The target was a polymerase nucleotidyl transferase domain-containing protein from Bacteroidales.

Target sequence: MINNQILNAIRDKVSQIVPKGATVILFGSRARGDAREDSDWDVLILLDKDHITSQDIDDYSYPLCELGWDYNQCINTILYTKRDWESSIISPFRENVTEDGIKLLG

Starting antibody Fv, numbered sequentially along VH and VL: VH: EVQLVQSGAEVKKPGASVKVSCKASGYTFTKYSMHWVRQAPGQGLEWIGGIRIKNGSTFYRRKFQGRVTMTADTSTSTVYMELSSLRSEDTAVYYCARSKRAPYPWDYWGQGTLVTVSS VL: DVQVTQSPSSLSASVGDRVTITCRSSESKLGYPLFYKASWYLHKPGKAPQLLIYELRFRASGVPDRFSGSGSGTDFTLTISSLQPEDFATYYCQQRHRRYYTFGQGTKVEIK

In silico complex, binder last:
Amino acid sequence: MINNQILNAIRDKVSQIVPKGATVILFGSRARGDAREDSDWDVLILLDKDHITSQDIDDYSYPLCELGWDYNQCINTILYTKRDWESSIISPFRENVTEDGIKLLG
Amino acid sequence: EVQLVQSGAEVKKPGASVKVSCKASGYTFTKYSMHWVRQAPGQGLEWIGGIRIKNGSTFYRRKFQGRVTMTADTSTSTVYMELSSLRSEDTAVYYCARSKRAPYPWDYWGQGTLVTVSS
Amino acid sequence: DVQVTQSPSSLSASVGDRVTITCRSSESKLGYPLFYKASWYLHKPGKAPQLLIYELRFRASGVPDRFSGSGSGTDFTLTISSLQPEDFATYYCQQRHRRYYTFGQGTKVEIK
Repeated sequence: MINNQILNAIRDKVSQIVPKGATVILFGSRARGDAREDSDWDVLILLDKDHITSQDIDDYSYPLCELGWDYNQCINTILYTKRDWESSIISPFRENVTEDGIKLLG
Repeated sequence: EVQLVQSGAEVKKPGASVKVSCKASGYTFTKYSMHWVRQAPGQGLEWIGGIRIKNGSTFYRRKFQGRVTMTADTSTSTVYMELSSLRSEDTAVYYCARSKRAPYPWDYWGQGTLVTVSS
Repeated sequence: DVQVTQSPSSLSASVGDRVTITCRSSESKLGYPLFYKASWYLHKPGKAPQLLIYELRFRASGVPDRFSGSGSGTDFTLTISSLQPEDFATYYCQQRHRRYYTFGQGTKVEIK
């Protein structure tokens, strides 16, 4: 119901705003299916570039935050480059995203 | 140029209320949130709460719930914070700071307003 | 409910020293995205706080590149690579959870 509406809205928004070659992953409780009504929507965006800049926050994170507010929800966006993600130290965070994440784009 | 100008210092008795203003200029007031932070003498920064200007929605730290009220007047681009039932430990410098919705940082702050609560 | 513990509470350092300040979130979702909402502020007596770092790692406009931020798990750090005389101040980390904010207790950096 409401979860399907915001999930579809997230898919539509990322399809509009993220560049070719990007990967977008839903993770956390919304991806696992054990979310509470007040749980955040956690979105990881992997960009095919060398470095994350403050412009990337403006271009990709802000629009998703605004979308969340339209649905009275919190959407948390995390930005990585594909290089940084692939070279990062294996961590519980990276393992959980790999295990539980749902690819929305790319 | 973005500016946040706060009202002047206040001296109050215990049990009274104080209302501090923060007048904004140089940007589109309704596209931002305003936060209030205080610093008591010898203490660190303490977030009190905030108000989303667009719809007047407020969110207060639990400690202040019931004693604090934040309002906005879009016609004057001014935010108000009222703290009631004042105690001596409410003596502090009070700051306003703007945020263009999360996740944006608080990039501009007011100059601070000293509120002194004494007998 | 979320607490942010900042350490050390104070330190003395010489000009040119590397200084590291650490905050830890009580939120234990394995360092999940909460720490990417971290910011760092500088506060000098008689002045308003000044934003240094936001979104864990981006410097605010006009902030020198000797300031950097990073994080791992529930810990996040501010590093000053080469301390300058104008850097003695009290530093605060800040973490956001939804619409709520929490500051660390502060770290007073004194030049000695």

All structures were computed, and every binding outcome was inferred from them rather than measured.

## Candidate 1: VL Tyr54Glu and Phe58Val

VL Tyr54, a framework residue grazing target Ser54, became glutamate, while VL Phe58 in CDR-L2, which lay against target Thr53, Ser54 and Ile57, became valine. The candidate was predicted to bind more weakly than the starting design, which remained the reference. Both new residues met target Ile57, but valine no longer reached Thr53. Losing either aromatic ring could have been responsible.

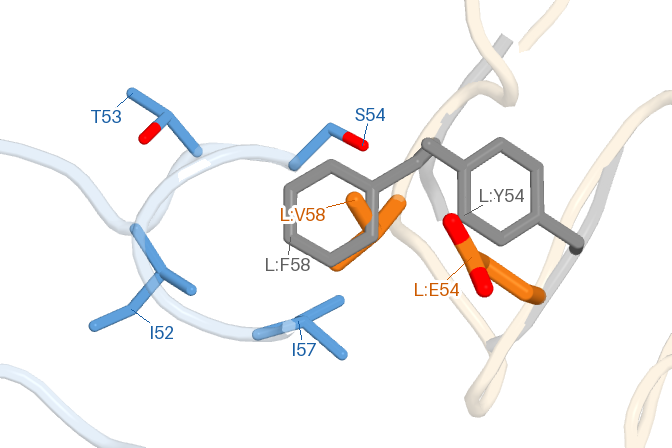
VL Tyr54Glu and Phe58Val near target Thr53, Ser54 and Ile57, with old side chains gray, new ones orange and target residues blue. Only one of the repeated predictions is pictured each time, with dashes for its possible hydrogen bonds; the text counts only contacts that most of the models share.

## Candidate 2: VL Arg98Ala

Alanine replaced VL Arg98 in CDR-L3, which formed a salt bridge with target Asp40 and a hydrogen bond to the Asp38 backbone. Predicted binding was essentially unchanged, and the reference was kept. Alanine only brushed target Asp40 and Cys74, suggesting that the arginine's polar contacts brought little net benefit.

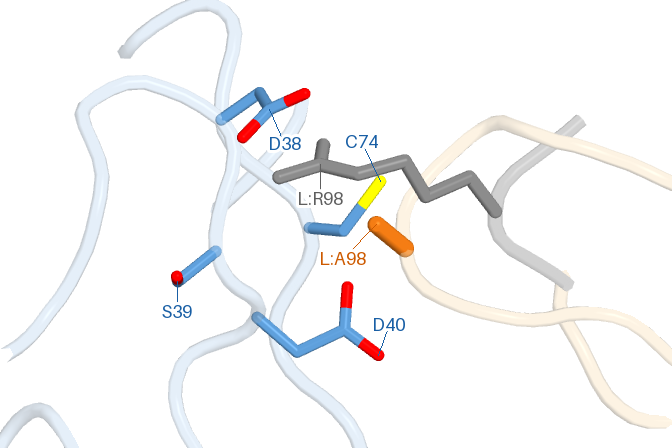
VL Arg98Ala beside target Asp38, Asp40 and Cys74.

## Candidate 3: VH Arg52Met

VH Arg52 in CDR-H2, resting on target Trp69, was changed to methionine. Computed affinity stayed about level, so arginine was retained. Methionine also lay against Trp69, its flexible chain probably standing in for the aliphatic part of arginine.

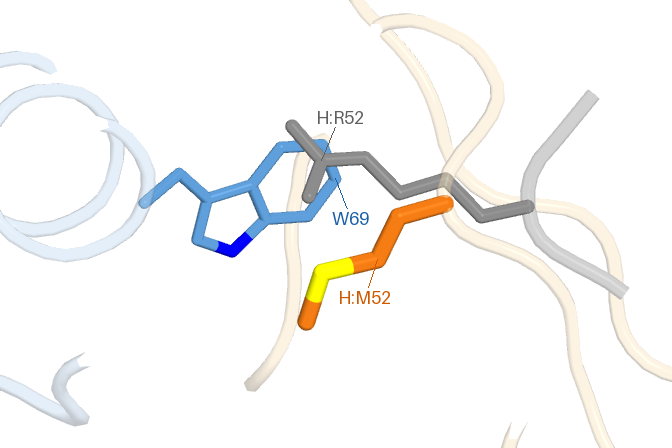
VH Arg52Met beside target Trp69.

## Candidate 4: VH Ser57Gln

VH Ser57 in CDR-H2, which had no persistent contact with the target, was lengthened to glutamine. This candidate was predicted to bind more tightly and became the reference. Glutamine had no consistent partner in this model either, so the contacts did not explain the gain.

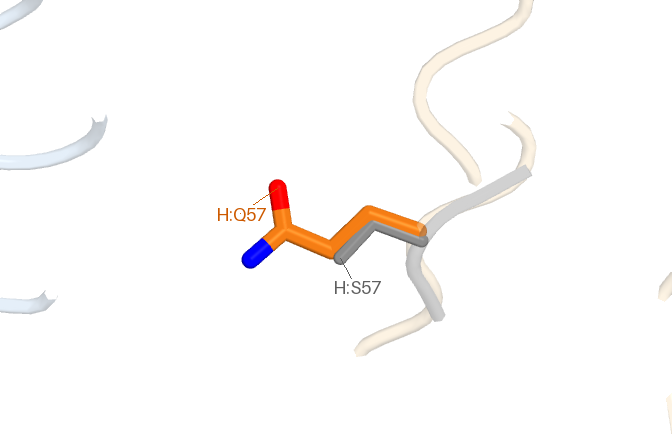
VH Ser57Gln, with the old binder laid onto the new pose and no target residue near enough to draw.

## Candidate 5: VH Arg101Leu and VL Tyr54Gly

Leucine replaced VH Arg101 in CDR-H3, a salt-bridge partner of target Glu66, and glycine replaced VL Tyr54, which skimmed target Ser54 and Tyr62. Together they made little difference to predicted binding, and neither was adopted. Leucine nestled against target Tyr62, Cys65, Glu66 and Trp69, while glycine made no lasting contact. Broader nonpolar packing may have offset the lost charge pair.

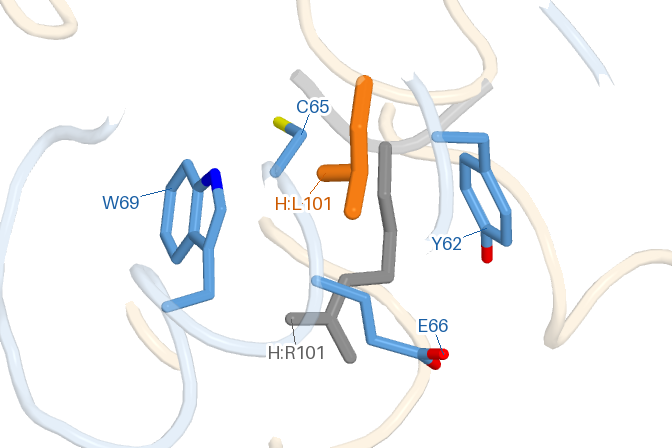
VH Arg101Leu among target Tyr62, Cys65, Glu66 and Trp69, with the old binder laid onto the new pose.

## Candidate 6: VL Phe58Asn

VL Phe58, whose ring covered target Thr53, Ser54 and Ile57, was exchanged for asparagine. The candidate was predicted to bind far more weakly and was discarded. It could not be placed reliably on the target, so its contacts were unknown. A small polar amide was presumably a poor substitute for a broad nonpolar ring, consistent with the earlier pair containing valine.

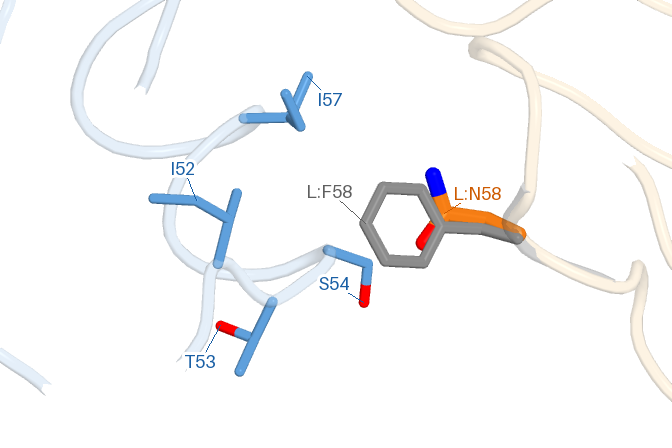
VL Phe58Asn laid onto the earlier design's pose, near target Thr53, Ser54 and Ile57.

## Candidate 7: VH Tyr104Arg

VH Tyr104 in CDR-H3, which leaned on target Tyr62, became arginine. Tighter binding was predicted, and the replacement joined VH Ser57Gln in the reference. Arginine preserved the Tyr62 contact and added a salt bridge with target Asp58, so its long stem and charged tip probably suited this aromatic and acidic pair. Elsewhere, VH Gln57 gained a hydrogen bond to the target Trp69 backbone, and VL Tyr32 one to target Asn96.

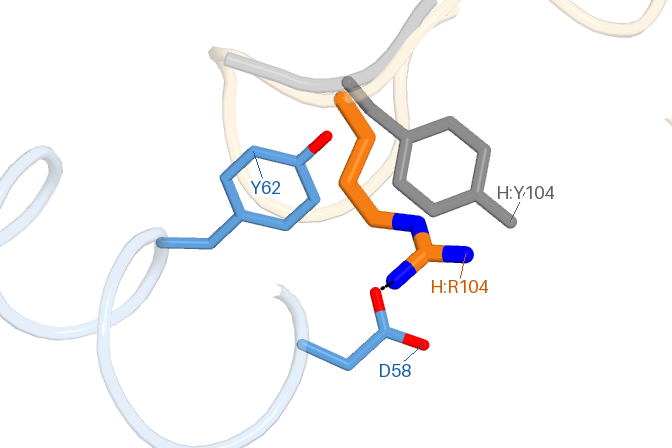
VH Tyr104Arg beside target Asp58 and Tyr62.

## Candidate 8: VL Arg98Thr

Threonine took the place of VL Arg98, which now touched target Cys74 as well as Asp38 and Asp40. The result was predicted to bind more weakly and was set aside. Only the Cys74 contact survived, and neighbouring VL Arg99 lost its packing against target Trp69 and Asn72. Because alanine had been tolerated, disturbance of the loop by the β-branched threonine seemed a likelier cause than the missing salt bridge.

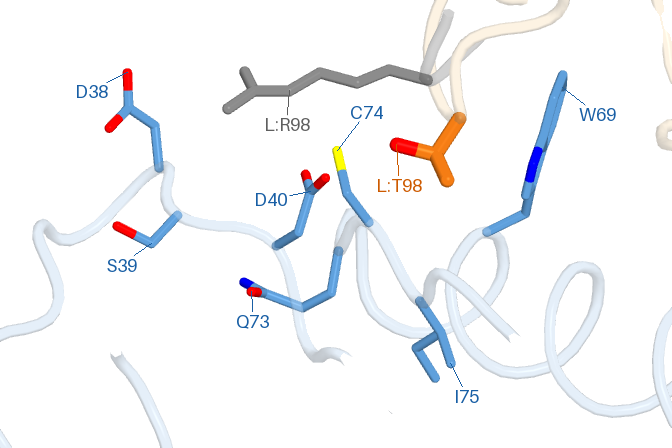
VL Arg98Thr near target Asp38, Asp40, Trp69 and Cys74.

## Candidate 9: VL Arg96Gln

VL Arg96 in CDR-L3, in marginal contact with target Cys65 and Trp69, was replaced by glutamine. Predicted binding weakened, and the reference stood. Glutamine did not engage the target, and the salt bridge between VH Lys54 and target Asp70 disappeared. The arginine may have supported neighbouring loops or complemented the acidic helix, since its slight contacts hardly explained the loss.

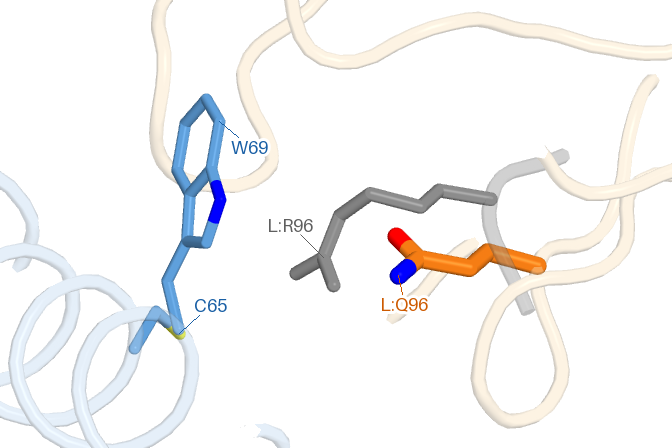
VL Arg96Gln near target Cys65 and Trp69.

## Candidate 10: VL Glu55Tyr and Arg98Asn

VL Glu55 in CDR-L2, which lay against target Ile57 and Tyr62 and hydrogen-bonded to the latter, became tyrosine. VL Arg98, contacting target Asp38, Asp40 and Cys74, became asparagine. Much weaker binding was predicted, and both were rejected. Tyrosine kept Ile57 but traded Tyr62 for a hydrogen bond to the target Thr77 backbone, while asparagine scarcely reached Asp40 and Cys74. The lost Tyr62 bond was a plausible cause, although this candidate could not separate the two replacements.

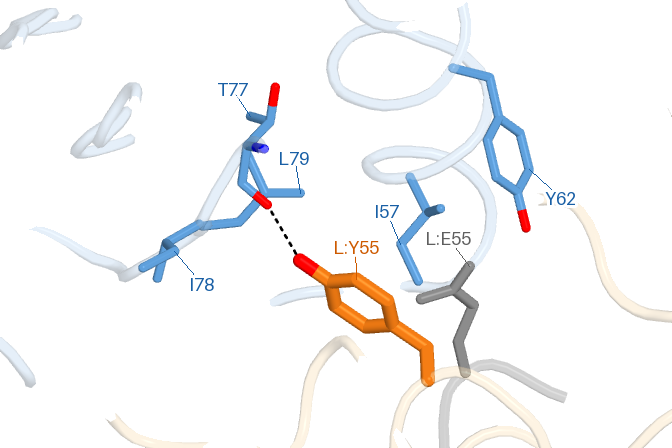
VL Glu55Tyr among target Ile57, Tyr62 and Thr77.

## Candidate 11: VH Arg52Phe

Phenylalanine replaced VH Arg52, which by now paired with target Asp70 while resting on Trp69. This candidate was expected to bind more weakly and was not kept. The ring still met Trp69, but both VH position 52 and VH Lys54 lost their salt bridges to Asp70. Methionine had been tolerated before Arg52 formed that bridge, so the charge may have mattered more here, or the rigid ring may have fitted less well.

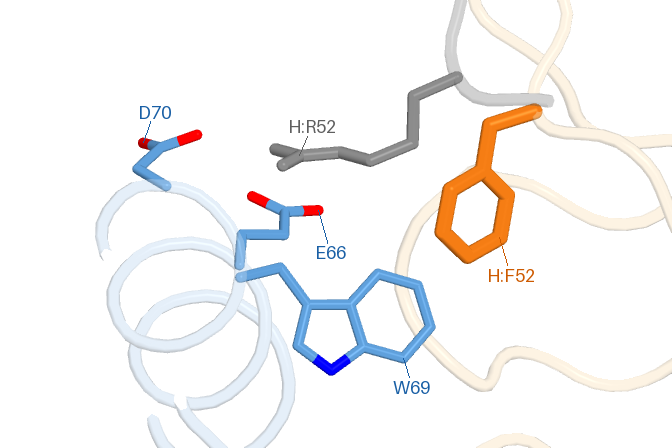
VH Arg52Phe near target Glu66, Trp69 and Asp70.

## Candidate 12: VL Arg98Gly

VL Arg98 was reduced to glycine, removing the side chain that reached target Asp38, Asp40 and Cys74. Modelled binding was comparable, and the reference did not change. Glycine made only glancing contacts, while VH Arg104 gained a salt bridge with target Glu66. As with alanine, the Asp40 bridge appeared dispensable.

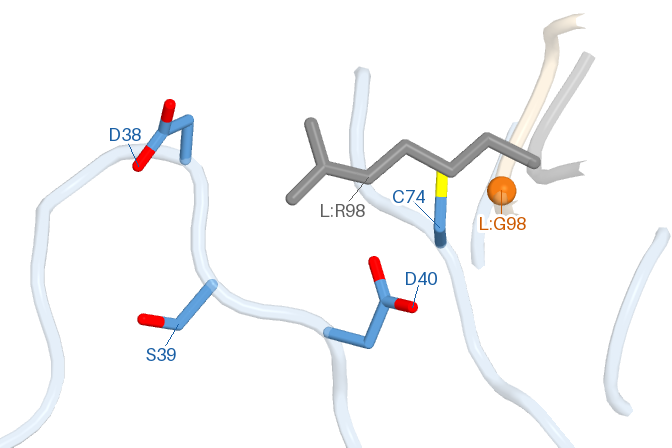
VL Arg98Gly beside target Asp38, Asp40 and Cys74.

## Candidate 13: VH Tyr32Ser and VL Arg99His

Serine replaced VH Tyr32 in CDR-H1, which had no stable target contact. Histidine replaced VL Arg99 in CDR-L3, which touched target Trp69 and hydrogen-bonded to Asn72. The pair was predicted to bind more tightly, and both entered the reference. Histidine retained only Trp69, but VH Gln57 now bonded to target Asn72, and VH Arg52 and Lys54 gained salt bridges with target Glu66. Closer engagement of CDR-H2 may have produced the gain, which could not be assigned to either replacement alone.

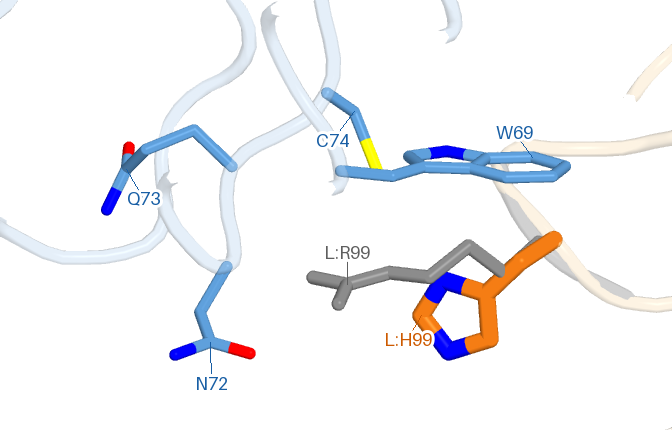
VL Arg99His beside target Trp69 and Asn72.

## Candidate 14: VL Leu30Ser

VL Leu30 in CDR-L1, lightly touching target Phe93, became serine. Predicted affinity hardly moved, and leucine stayed. Serine merely grazed target Pro92, suggesting a peripheral position with little need for a hydrophobic side chain.

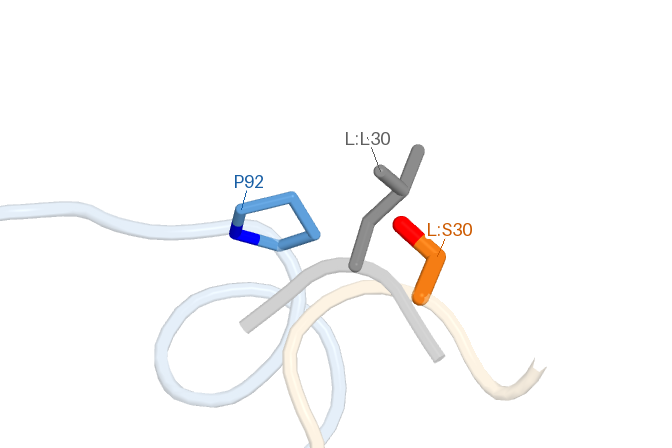
VL Leu30Ser near target Pro92.

## Candidate 15: VH Pro103Val and VL Arg98Tyr

VH Pro103 in CDR-H3, seated on target Tyr62, Cys65 and Trp69, became valine, while VL Arg98, engaging target Asp38, Asp40 and Cys74, became tyrosine. The combination was predicted to bind more weakly and was dropped. Valine kept the same partners, and tyrosine spread across target Trp69, Asn72, Gln73 and Cys74. However, VH Arg52 lost its bridge to target Glu66, and VH Lys54 its bridges to Glu66 and Asp70. These losses may have outweighed the new packing, whichever replacement caused them.

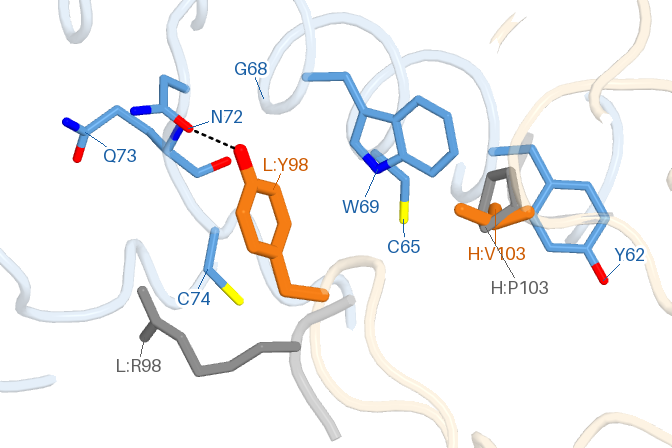
VH Pro103Val and VL Arg98Tyr near target Tyr62, Cys65, Trp69, Asn72 and Cys74.

## Candidate 16: VL Leu30His and Tyr36Phe

In CDR-L1, VL Leu30 and Tyr36, which just reached target Phe93 and Leu79, became histidine and phenylalanine respectively. Computed binding was similar, and neither was carried forward. Histidine brushed target Asn96, phenylalanine settled on Ile78, and VL Lys29 formed a salt bridge with target Asp40. The added contacts apparently brought no net advantage.

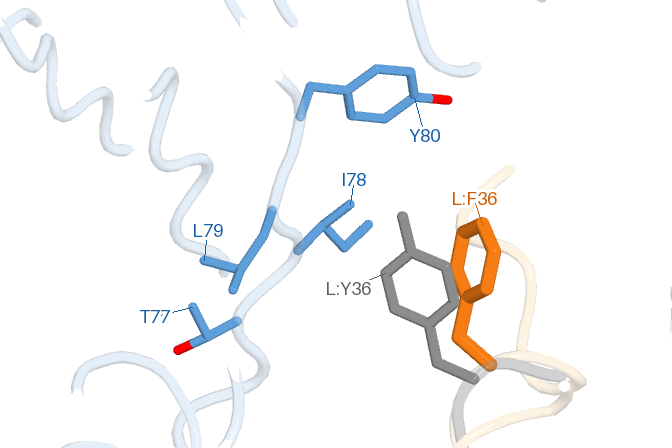
VL Tyr36Phe beside target Ile78 and Leu79.

## Candidate 17: VL Glu55Trp

Tryptophan replaced VL Glu55, the residue lying against target Ile57 and hydrogen-bonded to Tyr62. This candidate was predicted to bind far more weakly, leaving the reference in place. Tryptophan kept only Ile57, and VH Pro105 also lost contact with target Tyr62. Together with the earlier pair containing tyrosine, this suggested that the site suited a slimmer hydrogen-bond acceptor better than a bulky aromatic ring.

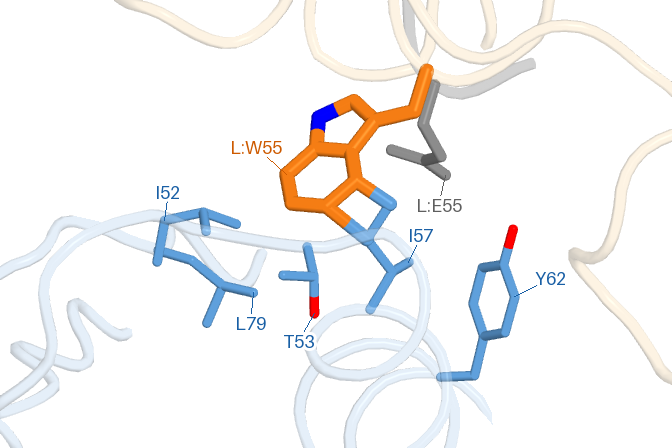
VL Glu55Trp among target Ile57, Tyr62 and Leu79.

## The resulting design

Candidate 13 was the best overall and was predicted to bind far more tightly than the starting design, with a confidently modelled interface. It carried VH Tyr32Ser, Ser57Gln and Tyr104Arg, together with VL Arg99His.

Final sequence: VH: EVQLVQSGAEVKKPGASVKVSCKASGYTFTKSSMHWVRQAPGQGLEWIGGIRIKNGQTFYRRKFQGRVTMTADTSTSTVYMELSSLRSEDTAVYYCARSKRAPRPWDYWGQGTLVTVSS VL: DVQVTQSPSSLSASVGDRVTITCRSSESKLGYPLFYKASWYLHKPGKAPQLLIYELRFRASGVPDRFSGSGSGTDFTLTISSLQPEDFATYYCQQRHRHYYTFGQGTKVEIK

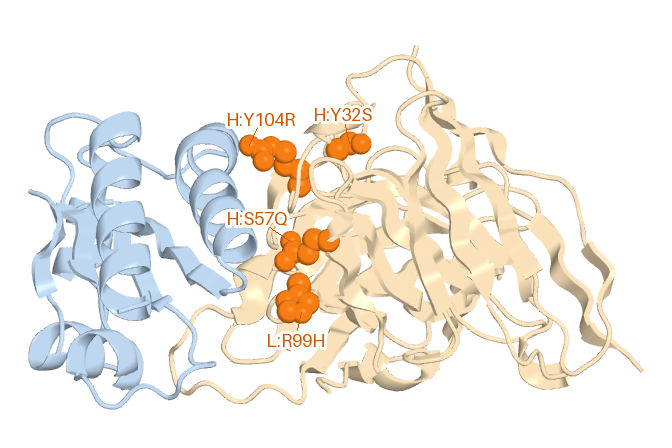
The final complex, with the target pale blue, the binder pale orange and side chains differing from the start as orange spheres.

## What the predictions favored

The predictions favored a binder matching both the acidic and the aromatic residues of the target's helical surface from Ser54 to Asp70. Arginine at VH 104 served both roles, at target Asp58 and Tyr62. VH Arg52 and Lys54 paired with target Glu66 and Asp70, while VH Pro103 covered Tyr62, Cys65 and Trp69. In VL, the preferred residues were glutamate at 55, bonded to target Tyr62, phenylalanine at 58, over target Thr53 and Ser54, and arginine at 96. VH Gln57 and the combination of VH Ser32 with VL His99 were also favored, for less certain reasons.

The predictions argued against bulky aromatics at VL 55, a small polar residue at VL 58, glutamine at VL 96 and phenylalanine at VH 52. VL 30 was permissive, and VL 98 tolerated alanine or glycine, though threonine and the pairs containing asparagine or tyrosine fared worse. Extra contacts outside the helical surface did not by themselves improve predicted binding.